Interviewer: The target is the SF3 helicase domain of the genome polyprotein from bovine enteric calicivirus NB.

Target sequence: SNKIVELSTMNASALSAARKRTPAKIIVLCGPPGHGKSVAAHKLAKMLNPNEPSIWNPFSDHHDEYTAEEVMVIDETPAEPGQWIEDLIAMGSNSPFVPNYDRVENKTRCFDSKYVIITTNHNPLINPTHTRAAALARRLTLVYVNSPDVADFLRQHPGV

Starting minibinder: MTDKERLKKMLMEITAGDEENAEILYEIFKPILEDEKLGESLLKMMEISVEFNRKYFLPIINQ

Backbone model:
Amino acid sequence: SNKIVELSTMNASALSAARKRTPAKIIVLCGPPGHGKSVAAHKLAKMLNPNEPSIWNPFSDHHDEYTAEEVMVIDETPAEPGQWIEDLIAMGSNSPFVPNYDRVENKTRCFDSKYVIITTNHNPLINPTHTRAAALARRLTLVYVNSPDVADFLRQHPGV
Amino acid sequence: MTDKERLKKMLMEITAGDEENAEILYEIFKPILEDEKLGESLLKMMEISVEFNRKYFLPIINQ
């Protein structure tokens, strides 16, 4: 069928087709430590898709653990700017993005998540002289999570 | 204004007018809003999020 043919050619044409992809929706939950950001992020991820989310370690050079699930969760970010900022800008853009992988068999897997949920104790834009801050800010939705009562609700209602 | 209308208005501001994102966030937070004990706590948290966005995001975006 046409769907089988499309799947069989997807690796060769995926990079070309990825130029037309909708940017990922990036949601940042920031706030003080211990106020339930990680719980909220995983609850939000499960509400968006009951499957396990893709994991992305922004401290790592290689992202072989990325599984192209609909939802990605990033728990914590580095305090300093780095490649992770450029990766987020790419995720929130409509340009093709192939994560940096170490293993050859992974090097054709394009970024294809629709939602990226990030937790951080920092404002990722706290340094206004950062040259990419405006590009990043335009791609983020930021929610401040500072209510212990809301966090307790999320712990007690795990998505069922 | 109802609590649902308040939440929707704040989410439109937090998402900078991205209606699709605002609707996604509304559906995620709606069950908390509807809890008799937690609805006001959620609205207060969202008001803080609006103020945080105004203080820290808008100046950066307008550079």

All structures and effects on binding here are computed predictions, not measurements.

Round one is M46K, where binder M46 only grazes target V143. Would it disrupt binding?

Designer: Yes, predicted binding is disrupted, and no reliable bound pose emerges. A charge may be unwelcome beside the target's nonpolar valine.

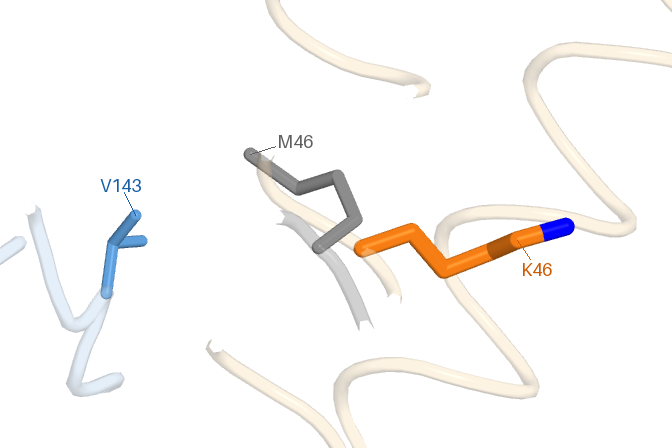
M46K near target V143, with the old side chain gray, the new one orange and target residues blue. In every panel, a dashed line is a polar contact in that particular model; only those that persist from model to model count as bonds in the text.

Interviewer: Binder F57 rests against target L125, L140 and L142. How does F57K alter recognition?

Designer: Predicted recognition improves, so F57K enters the parent sequence. The lysine lies against target A137 and L142 and hydrogen-bonds to the L140 backbone. Its carbon chain probably preserves some packing, while its amine supplies a bond that phenylalanine cannot.

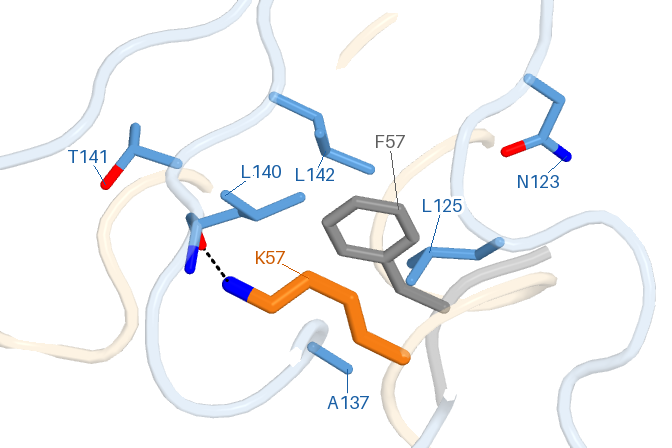
F57K with target L125, A137, L140 and L142.

Interviewer: Binder M46 now brushes target V143 and Y144. Does binding survive M46S intact?

Designer: No, it is predicted to weaken. Serine makes no lasting target contact, and binder F29 loses target V143. Methionine may support the binder's own helix and packing despite touching the target so lightly.

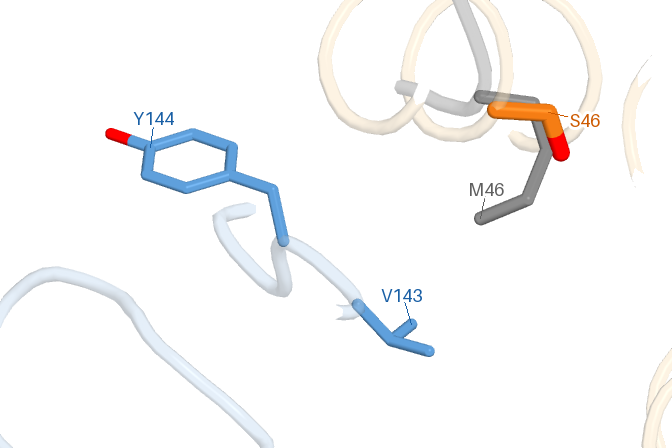
M46S near target V143 and Y144.

Interviewer: Binder I48 leans on target Y144. Is I48N predicted to improve on the parent sequence?

Designer: Yes, by a large margin, and it is carried forward. Asparagine hydrogen-bonds to target N146, while binder E27 and L42 gain contacts with target M47 and V150, respectively. A branched, wholly nonpolar side chain may be a poor match for this partly polar spot.

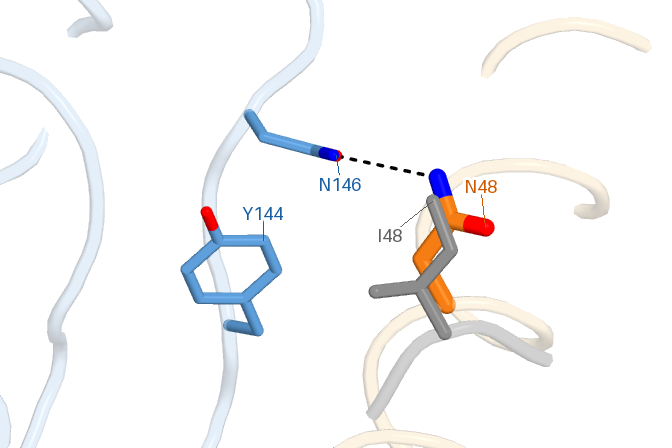
I48N with target Y144 and N146.

Interviewer: N48Y replaces that hydrogen-bonding partner of target N146. Does it outperform the parent sequence?

Designer: No, they perform alike in the predictions, so asparagine stays. Tyrosine settles against target Y144, and that packing may make up for the lost bond.

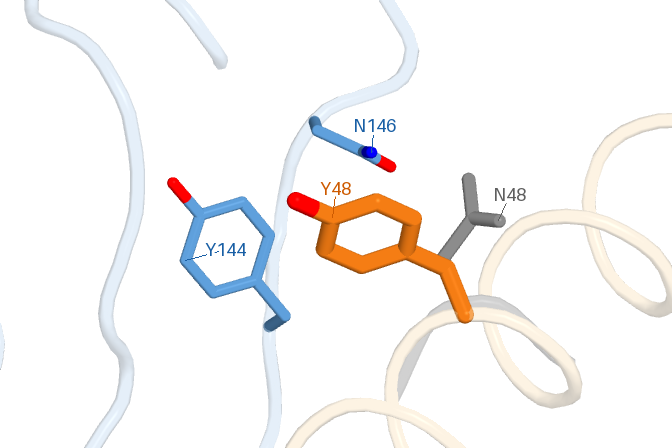
N48Y with target Y144 and N146.

Interviewer: Binder I61 touches target A137 and R138. True or false: I61M makes a weaker binder.

Designer: False; computed binding barely shifts, and isoleucine stays. Methionine keeps only target A137, which suggests the contact with R138 adds little.

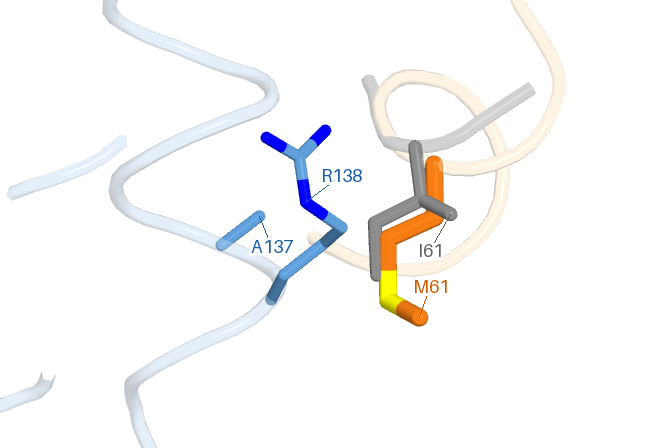
I61M with target A137 and R138.

Interviewer: Binder I28, in the second helix, sits against target K43, L44 and M47. Would I28D disrupt binding?

Designer: Yes, predicted binding is severely disrupted, and the binder cannot be placed with confidence. Burying a carboxylate against this largely nonpolar helix face is probably costly, even with a lysine nearby.

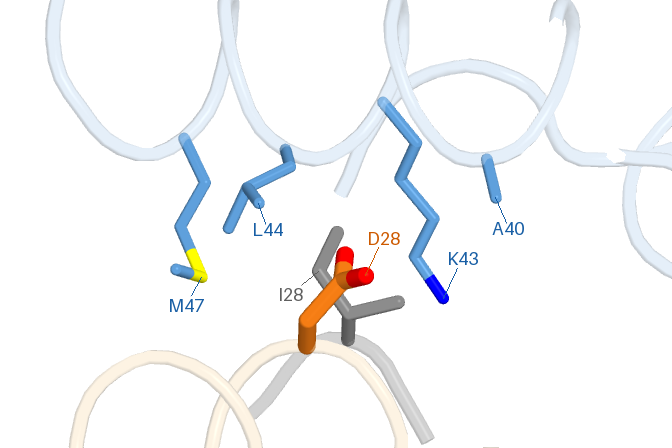
I28D with target A40, K43, L44 and M47.

Interviewer: Binder K57 contacts target L125, A137 and L142 and bonds to the L140 backbone. How does K57G alter recognition?

Designer: Modelled recognition worsens sharply. Glycine merely skims target A137. Removing the side chain sacrifices both the packing and the hydrogen bond, and may also loosen the binder's third helix.

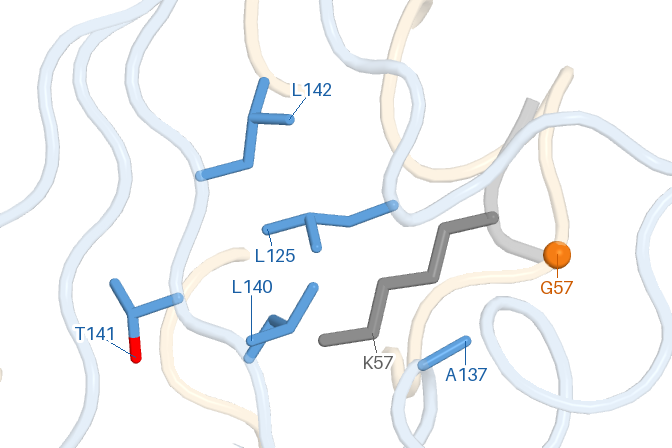
K57G with target L125, A137, L140 and L142.

Interviewer: Binder F52 nestles among target C30, N123, L142 and Y144. Does binding survive F52V intact?

Designer: No, it is expected to weaken. Of those four, valine reaches only Y144. It seems too short to fill the space the ring spans.

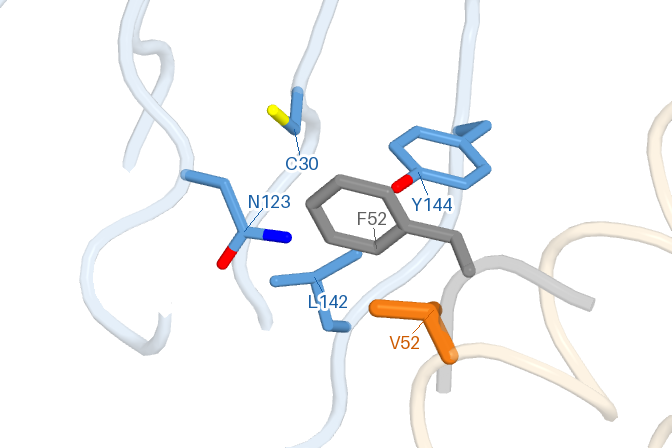
F52V with target C30, N123, L142 and Y144.

Interviewer: Binder M45 lies along target V145, S147 and V150. Is M45Q predicted to be an improvement?

Designer: No, it is roughly equal, so methionine remains. Glutamine keeps target V145 and hydrogen-bonds to the backbone of N146 and S147. Those bonds may offset the packing lost at target V150.

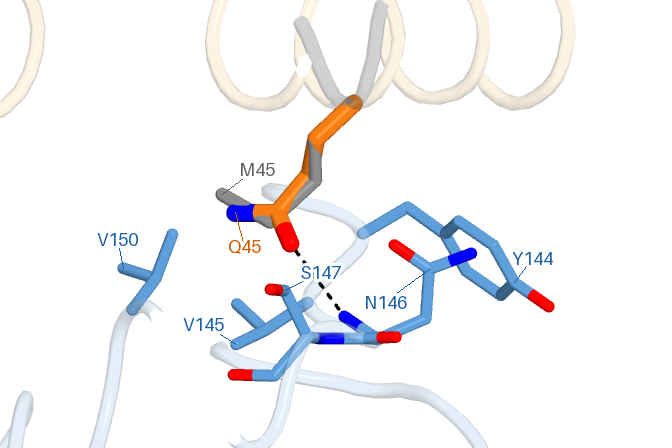
M45Q with target V145, N146, S147 and V150.

Interviewer: M45R replaces the same methionine beside target V145, S147 and V150. Does it outperform the parent sequence?

Designer: No, it is predicted to underperform badly. Arginine hydrogen-bonds to target S147 and the N146 backbone but loses both valines. Since glutamine keeps target V145, that packing may be the difference, though arginine's bulk and charge could also matter.

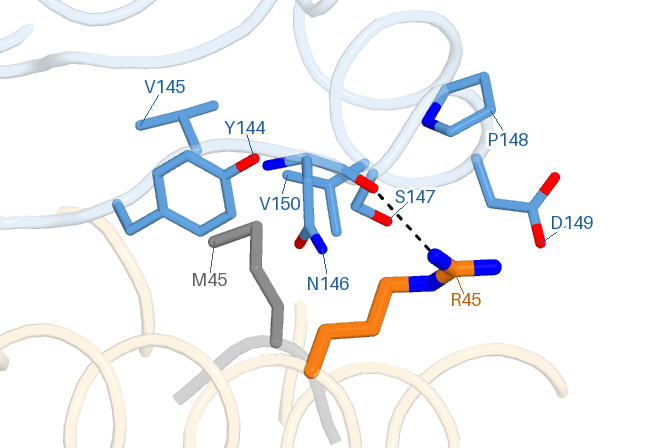
M45R with target V145, N146, S147 and V150.

Interviewer: Back to binder K57, with its packing and its bond to the backbone of target L140. True or false: K57D weakens binding.

Designer: True, predicted binding becomes far weaker. Aspartate holds no stable contact with the target. It is probably too short to pack here, and it cannot donate a hydrogen bond to a backbone carbonyl.

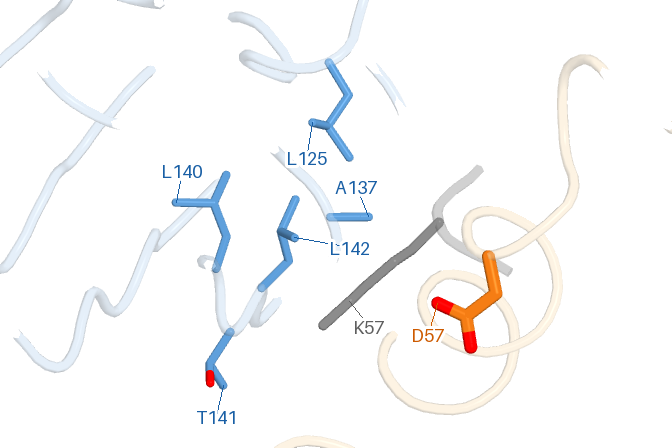
K57D with target L125, A137, L140 and L142.

Interviewer: Binder L25 meets V143 on a target strand. Would L25F disrupt binding?

Designer: Yes, modelled binding suffers greatly. The ring touches target I27 instead, and binder I28, L42 and M45 each lose a contact. The extra bulk may nudge both helices out of position.

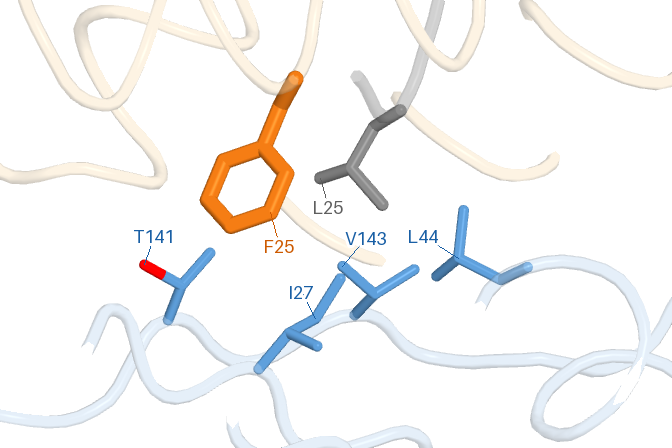
L25F with target I27, L44, T141 and V143.

Interviewer: D18, in a binder loop, forms a salt bridge with target K25. How does D18A alter recognition?

Designer: Recognition worsens in the prediction. Alanine finds no steady partner, and nearby binder E20 loses its hydrogen bond to target Y115. The charge pair probably anchors this end of the interface.

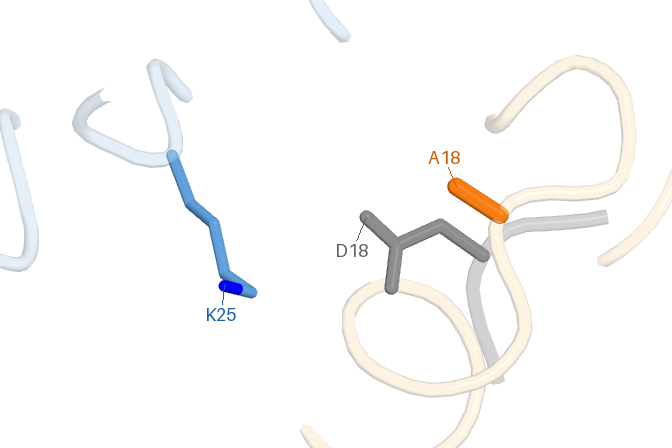
D18A with target K25.

Interviewer: F52I again replaces the binder ring touching target C30, N123, L142 and Y144. Does binding survive intact?

Designer: No, computed binding falls steeply. Isoleucine keeps target L142 and Y144 but, like valine, misses C30 and N123, suggesting that the ring's reach matters. The contacts don't explain why it fares worse than valine.

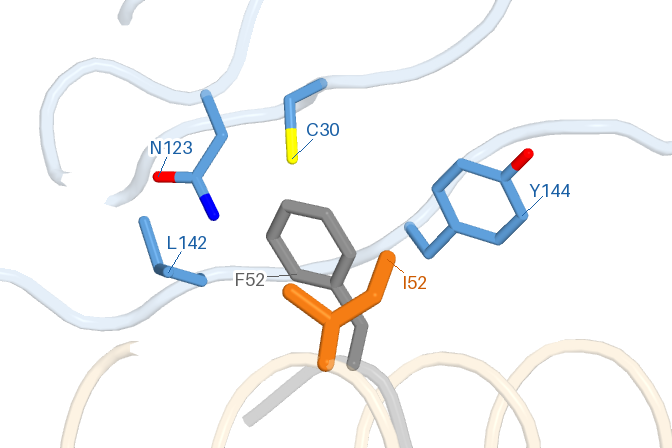
F52I with target C30, N123, L142 and Y144.

Interviewer: Binder I28 still faces target K43, L44 and M47. Is I28F predicted to improve on the parent sequence?

Designer: Yes, it is an improvement, and it is kept. Phenylalanine holds all three contacts and adds target A40, while binder E20 gains a salt bridge to target K114. The larger nonpolar side chain likely covers this helix face more fully.

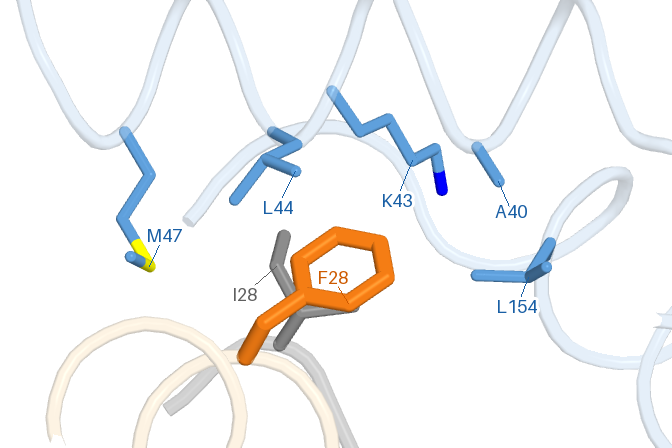
I28F with target A40, K43, L44 and M47.

Interviewer: Binder E20 now forms salt bridges with target K25 and K114 and a hydrogen bond with Y115. Does E20I outperform the parent sequence?

Designer: No, their predicted binding is alike, so glutamate stays. Isoleucine simply rests against target K25. The lost polar links may be worth little because water competes for them.

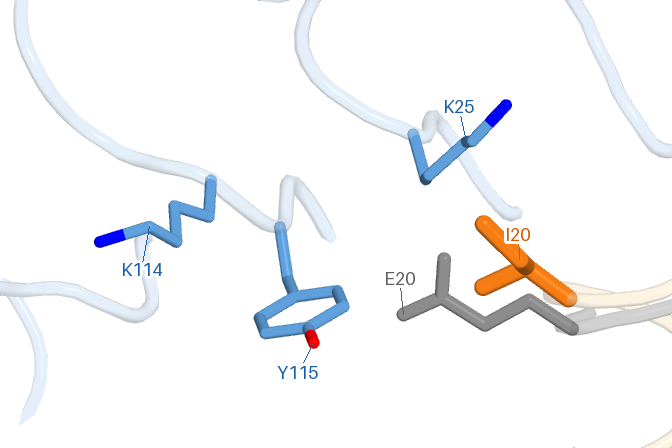
E20I with target K25, K114 and Y115.

Interviewer: Which design ranks best overall?

Designer: The one carrying F57K+I48N+I28F. Its predicted binding is far better than the starting design's, and its interface is modelled with confidence.

Its sequence: MTDKERLKKMLMEITAGDEENAEILYEFFKPILEDEKLGESLLKMMENSVEFNRKYKLPIINQ

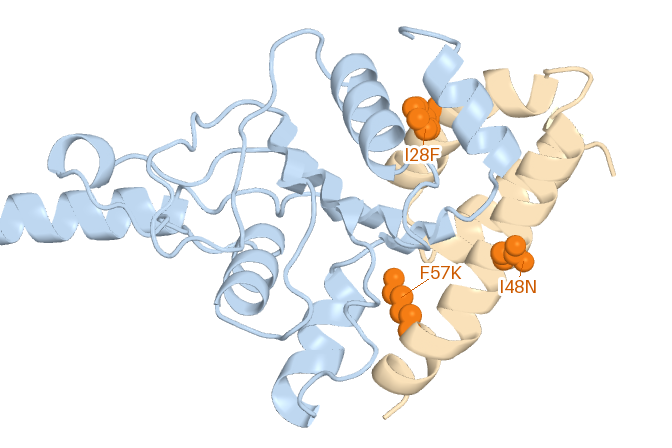
The whole final complex, with the target pale blue, the binder pale orange and the side chains of F57K+I48N+I28F as orange spheres.

Interviewer: What does this target want from a binder?

Designer: The predictions favor nonpolar side chains sized to each site. That means phenylalanine at binder position 28, against the target helix bearing L44 and M47, and another at 52, reaching target C30 and N123. Leucine suits binder position 25, and methionine suits 46 despite its slight contact.

They also favor well-placed polar groups: lysine at binder position 57 for the backbone of target L140, aspartate at 18 for target K25, and asparagine or tyrosine over isoleucine at 48. There is some freedom elsewhere in the binder, since 45 accepts methionine or glutamine, 61 isoleucine or methionine, and 20 glutamate or isoleucine.

By the same predictions, the binder should avoid aspartate at 28 or 57, glycine at 57, arginine at 45, lysine or serine at 46, alanine at 18, phenylalanine at 25, and the smaller, branched valine or isoleucine at 52.